User: The target is an archaeal arsenate reductase (glutaredoxin), and the binder is a nanobody, numbered sequentially.

Target: MKYYHNPRCSKSRQGLEFIPSNCKIILYLKEDVSADDYASILQRYDGNVLDLLRNQELPAKGVNFNSYRIDELAEFLTQNPIVLQRPILDDGESIIIGRPVENISTHLNI

Starting binder: QVQLQESGGGLVQAGGSLRLSCAASGSLDGIILEGWYRQAPGKQRELVAAIIGGKYTAYANSVKGRFTISRDNAANTVYLQMNSLKPEDTAVYYCNVLIAITVDGTAEYWGQGTQVTVSS

Here is the predicted structure of the unmutated complex.
Amino acid sequence: MKYYHNPRCSKSRQGLEFIPSNCKIILYLKEDVSADDYASILQRYDGNVLDLLRNQELPAKGVNFNSYRIDELAEFLTQNPIVLQRPILDDGESIIIGRPVENISTHLNI
Amino acid sequence: QVQLQESGGGLVQAGGSLRLSCAASGSLDGIILEGWYRQAPGKQRELVAAIIGGKYTAYANSVKGRFTISRDNAANTVYLQMNSLKPEDTAVYYCNVLIAITVDGTAEYWGQGTQVTVSS
């Protein structure tokens, strides 16, 4: 189980309160996340992959992400991790965006 | 305001150990991250270890299993125990604290840095 966390984000801090103590916390803006890890998130997300992107961020402006393959988008995120939506819970099977944060508590049956 | 005082750096032979300390003082309410970063010459500053929300820990892959971050709540001091040191661990080590000051506002504080040098 992994939790992709931005400490500066209030939603990310709120979601952290539901997370089990043995969950691996990934500070994705402060440590390198591999292209393979991003590709795994993008492939396993059950929904529109654009939900995982923060289009308001400067690197994302004017980019047509609909034309990207998953491997291209994963590489983009390695270069522009600020574009990743947060928080993200990865329980090893499902990818959950904590927006609203209750998506996390509902998924974990809390 | 927060003040951070680092200590414990120095010269050590490969395979040796050091313990870094970061004593924090001032307005310490609202700490959301406490960590150690390092910067080797010609390299970018990188995260080494962090305490997140007072209870989770994160480690860089290069130090996992060798370094341990811990906290003494009574002394407001964060430690980095560094074991099995390698020449590649040579860097200036910085203590860092991130504090939530409003719902959307944060403040970040850094120590002065302490040199760690690992000789072969």

Expert: Every structure and effect described here comes from computation, not measurement.

User: I'm deciding whether to order the binder's Ile52Phe/Leu98Phe variant. Is it predicted to bind better or worse than the starting baseline?

Expert: Far worse. In the baseline, Ile52 in CDR2 rests against target Ile25 and Leu27, and Leu98 in CDR3 against target Pro7 and Arg8. The variant cannot be placed reliably on the target. Either ring might be too bulky.

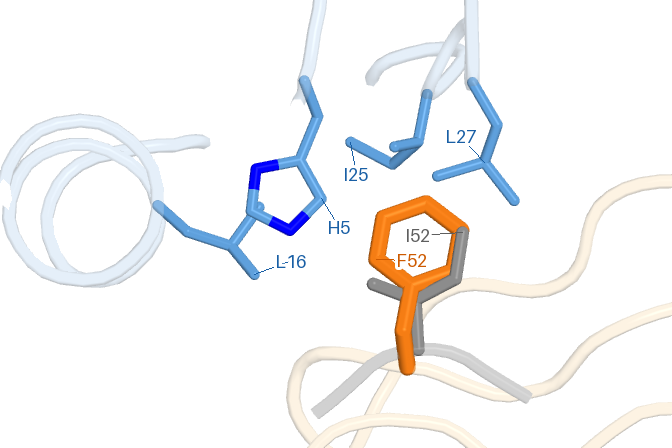
Ile52Phe overlaid on the baseline pose near target Ile25 and Leu27, with the old side chain gray, the new one orange and target residues blue. Dashes in these pictures mark polar contacts in a single prediction; the text counts only contacts that most of the models share.

User: Leu98Ile/Asp104Tyr: keep or toss?

Expert: Toss; predicted binding worsens. Ile98 loses target Pro7 and only grazes Arg8 and Lys30, so branching nearer the backbone may fit poorly. In the same loop, Tyr104 gives up aspartate's faint contact with target Ser10.

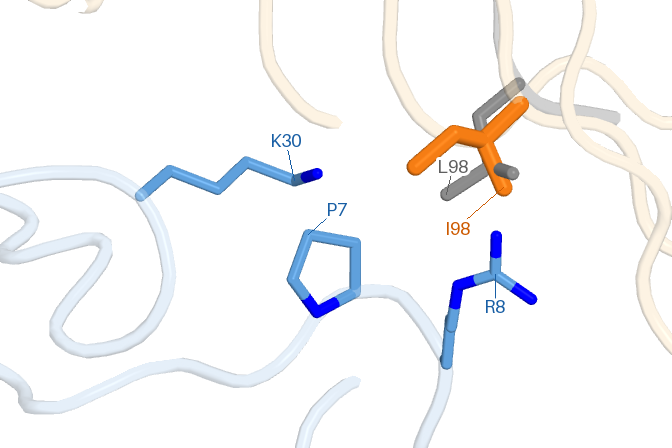
Leu98Ile beside target Pro7, Arg8 and Lys30.

User: Which is modelled to bind more tightly, Tyr56Leu/Ala58Leu or the baseline?

Expert: The baseline. In CDR2, Tyr56 lies against target Leu16, Ile19, Ser21 and Ile25 and hydrogen-bonds to the Leu16 and Ile19 backbone. Leu56 loses those bonds and the Ile19 contact. Leu58 reaches target Leu27, but apparently does not compensate.

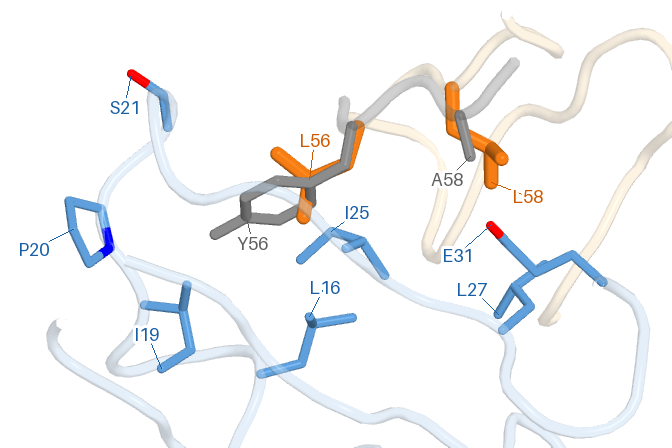
Tyr56Leu/Ala58Leu near target Leu16, Ile19, Ile25 and Leu27.

User: Gain, loss or no change from Ile52Leu?

Expert: A large predicted loss. Isoleucine's fit against target Ile25 and Leu27 gives way to no dependable binding arrangement. Leucine is equally large and similarly hydrophobic, so this site probably demands a particular shape.

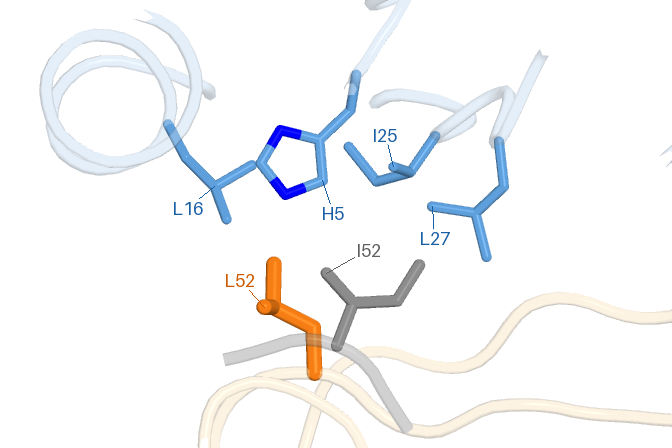
Ile52Leu overlaid on the baseline pose near target Ile25 and Leu27.

User: Is binding impaired by Ile32Val/Tyr56Phe?

Expert: Not at all; it's predicted to improve, and this design becomes the baseline. Val32 in CDR1 keeps isoleucine's contacts with target Pro7 and Arg13. Phe56 gives up the hydroxyl's hydrogen bonds but retains the ring's contacts and adds target Pro20. A nonpolar ring may suit this largely hydrophobic patch, though either substitution could be responsible.

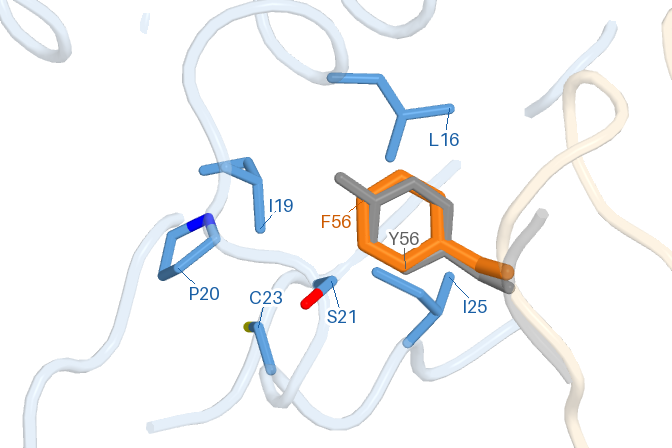
Tyr56Phe among target Leu16, Ile19, Pro20, Ser21 and Ile25.

User: Good or bad for binding: Lys55Arg?

Expert: Good, by prediction, so Arg55 joins the baseline. Lysine at this CDR2 position only brushes target Leu16 and Glu17, whereas arginine hydrogen-bonds to the backbone of Leu16 and Ile19. Its broad guanidinium group can donate to several carbonyls at once, which plausibly explains the gain.

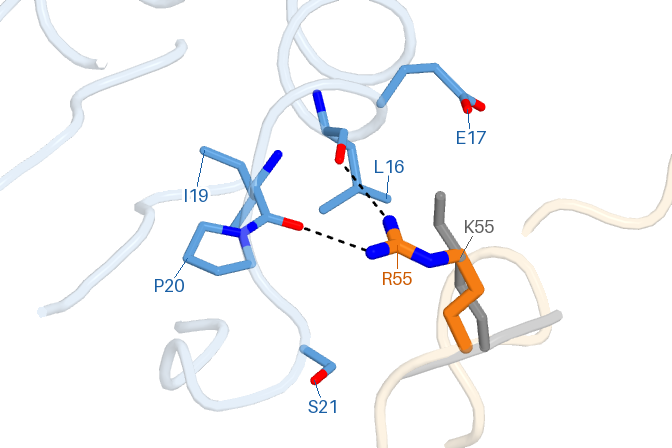
Lys55Arg beside target Leu16, Glu17 and Ile19.

User: Should I expect better or worse binding if I order Val32Ala/Leu98Trp?

Expert: Much worse. Ala32 retains little of valine's contact with target Pro7 and Arg13. Trp98 keeps target Pro7 and Arg8 and adds Lys30, but may crowd them. The gap, the bulk or both could be to blame.

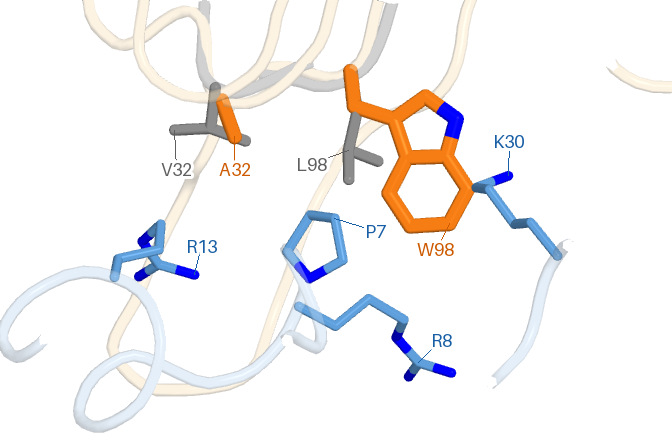
Val32Ala/Leu98Trp near target Pro7, Arg8, Arg13 and Lys30.

User: Keep or toss Leu33Met/Ala100Phe?

Expert: Toss; modelled binding weakens. Leu33 in CDR1 touches target Pro7, Leu27 and Lys30. Methionine loses Lys30, and framework Tyr37 loses its hydrogen bond to that lysine. Phe100 in CDR3 makes fuller contact with target Arg13 than alanine does, but the disruption around Lys30 may matter more.

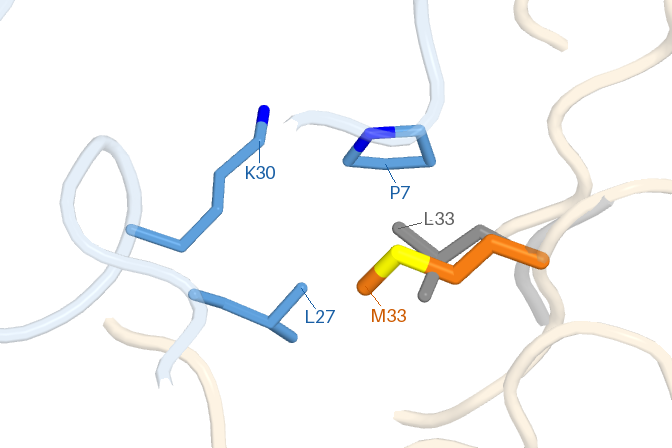
Leu33Met beside target Pro7, Leu27 and Lys30.

User: Compare Leu33Tyr/Asp104Ser with the baseline: which binds more tightly?

Expert: The baseline is predicted to. Tyr33 keeps target Pro7 and Lys30 but loses Leu27, and binder Val32 slips off Pro7. In this baseline, Asp104 hydrogen-bonds to the side chain and backbone of target Ser10; the shorter serine merely skims Ser10 and Arg8. Either substitution could account for the drop.

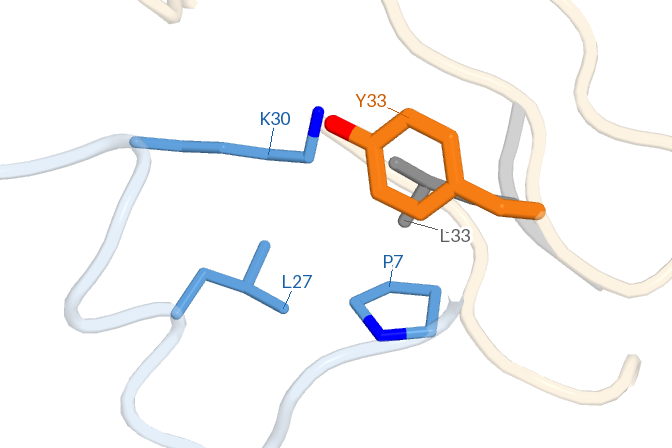
Leu33Tyr beside target Pro7, Leu27 and Lys30.

User: Does Val103Gly/Thr106Val bring a gain, a loss or no change?

Expert: Essentially no predicted change, so the baseline stands. In CDR3, Gly103 loses the backbone hydrogen bond to target Arg13, while Val106 still touches target Arg8 but lacks threonine's hydroxyl to bond with it. Binder Val32 also loses Pro7, and Leu33 and Tyr37 lose their hold on Lys30. The contacts don't explain why this costs so little.

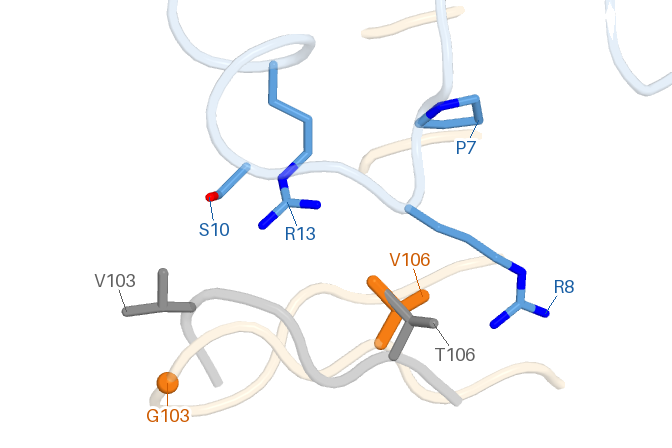
Val103Gly/Thr106Val near target Arg8, Ser10 and Arg13.

User: Does Ala58Tyr/Val103Gly impair binding?

Expert: No, predicted binding is enhanced, and both substitutions enter the baseline. Ala58 hardly reaches target Ile25, while tyrosine extends to Leu27 and Glu31. This time Gly103 keeps the backbone bond to target Arg13. The ring's added surface is the likelier cause, though it is not tested alone.

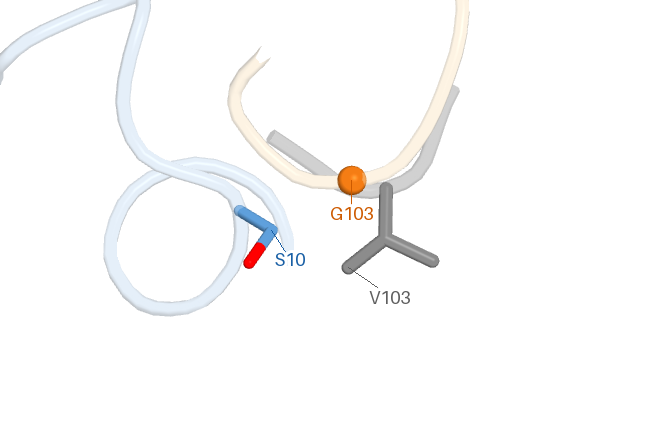
Val103Gly beside target Ser10.

User: Is Ile52Tyr/Phe56Tyr good or bad for binding?

Expert: Very bad, in the prediction. Tyr52 adds target His5 and Leu16 to isoleucine's contacts, but Tyr56 loses Ile19, Pro20 and Ser21. Binder Arg55 loses its bond to Leu16, and CDR1 loosens. The starting design accommodates Tyr56, so I suspect the bulk at 52 displaces its neighbors.

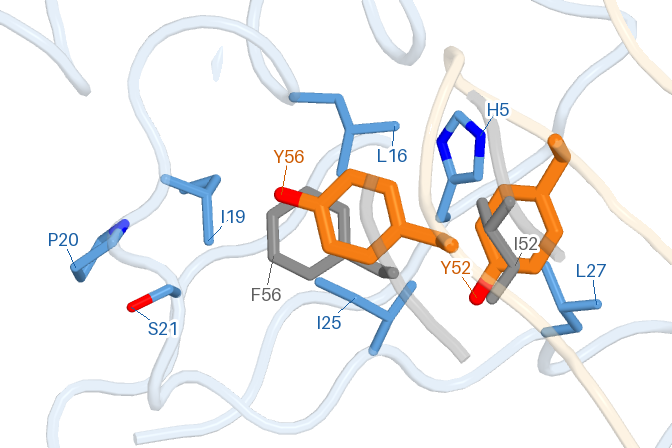
Ile52Tyr/Phe56Tyr among target His5, Leu16, Ile19, Ile25 and Leu27.

User: I'm considering ordering Gly53Tyr/Thr106Asp. Better or worse?

Expert: Worse; predicted binding drops. Tyr53 in CDR2 meets target Arg13 and Leu16, where glycine makes almost no contact, and Asp106 trades threonine's hydrogen bond to target Arg8 for a salt bridge. However, binder Arg55 loses its Ile19 bond, Phe56 loses Pro20 and Leu98 loses Pro7. The new contacts may come at the expense of the existing fit.

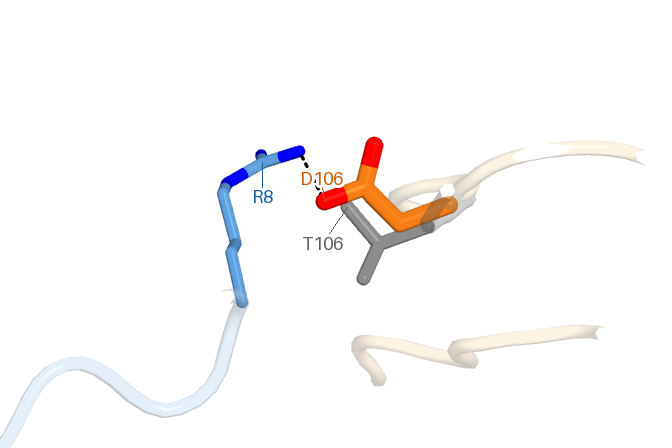
Thr106Asp beside target Arg8.

User: Thr106Tyr/Glu108Gly: keep or toss, binding-wise?

Expert: Toss; predicted binding falls sharply. Tyr106 preserves threonine's contact and hydrogen bond with target Arg8, but Gly108 removes CDR3's salt bridge to it. Binder Leu98 also leaves Arg8, and CDR1 loses contacts with Pro7 and Lys30. The missing charge pair is a plausible cause, though tyrosine's bulk may contribute.

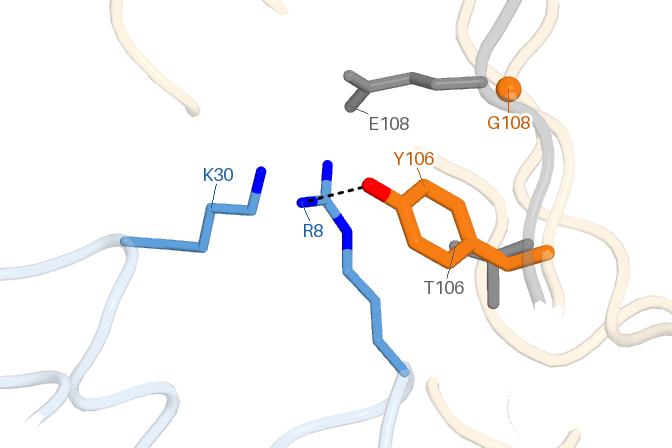
Thr106Tyr/Glu108Gly near target Arg8 and Lys30.

User: Arg55Ser or the baseline: which binds more tightly?

Expert: The prediction favors the baseline. Serine loses arginine's bonds to the target's Leu16 and Ile19 backbone and makes no lasting contact, presumably because it is too short. Binder Leu33 also loses target Lys30.

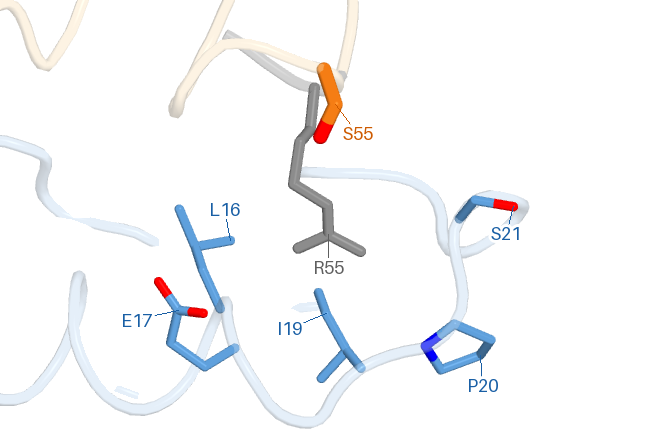
Arg55Ser near target Leu16, Glu17 and Ile19.

User: Gain, loss or no change from Arg55Asn/Phe56Asp?

Expert: A large computed loss. Asn55, like serine, forms none of arginine's bonds. Asp56 retains only target Ile25 from the ring's broad footprint, and CDR1 again loosens. A small, charged side chain probably makes a poor cover for this hydrophobic patch.

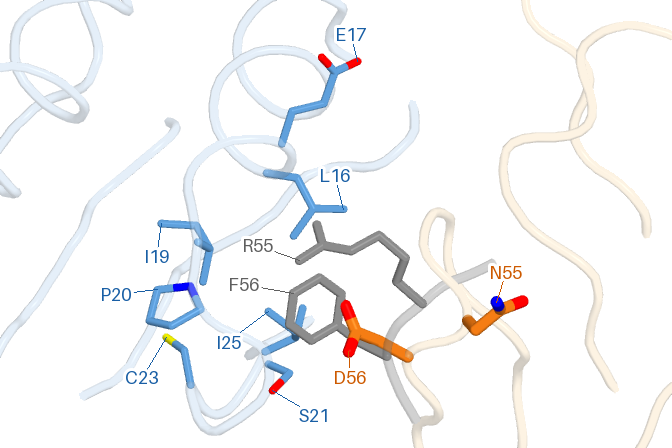
Arg55Asn/Phe56Asp near target Leu16, Ile19, Pro20 and Ile25.

User: Is binding impaired by Gly103Ala?

Expert: No, it's predicted to be preserved, and the baseline keeps glycine. Both residues hydrogen-bond to target Arg13 through their own backbone, which is probably why an added methyl matters little.

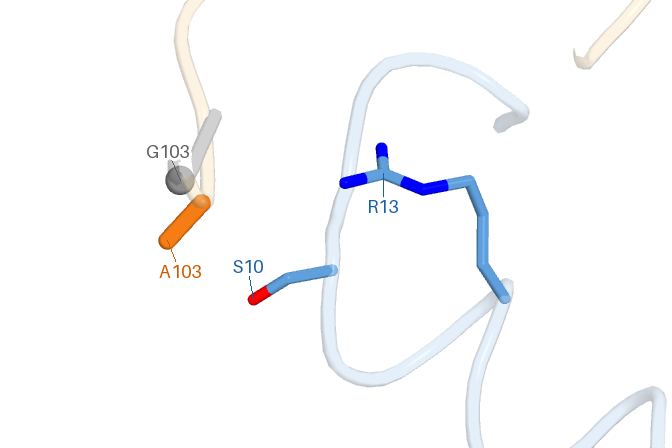
Gly103Ala near target Ser10 and Arg13.

User: Which design is best overall, and what does this target want?

Expert: The best carries Ile32Val/Lys55Arg/Tyr56Phe/Ala58Tyr/Val103Gly. It is predicted to bind far better than the start, with a confidently modelled interface.

Final binder: QVQLQESGGGLVQAGGSLRLSCAASGSLDGIVLEGWYRQAPGKQRELVAAIIGGRFTYYANSVKGRFTISRDNAANTVYLQMNSLKPEDTAVYYCNVLIAITGDGTAEYWGQGTQVTVSS

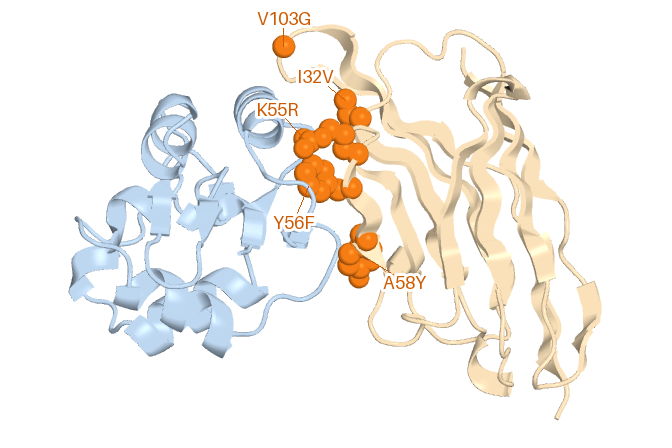
The final complex, with the target pale blue, the binder pale orange and side chains that differ from the start as orange spheres.

The predictions favor a closely fitted CDR2. Binder position 52 wants isoleucine against target Ile25 and Leu27; every design replacing it fares far worse. Position 55 wants arginine, long enough to reach the Leu16 and Ile19 backbone. The best design also has phenylalanine at 56, covering the patch from Leu16 to Ile25, and tyrosine at 58, reaching Leu27 and Glu31, although both arrive in paired substitutions.

Around target Pro7, the predictions favor medium-sized aliphatic side chains: binder Val32, Leu33 and Leu98. Framework Tyr37 and Leu47 hold target Lys30. CDR3 supplies polar partners, Glu108 and Thr106 for target Arg8 and Asp104 for Ser10. Position 103 accepts glycine or alanine, and a design with valine at 106 also holds level.

The predictions argue against reshaping position 52 or shortening 55 and, less conclusively, against aromatic rings at 33 or 98, a charge at 56 or removal of the acid at 108. Extra contacts alone are a poor guide, since several designs gain them while loosening the fit elsewhere.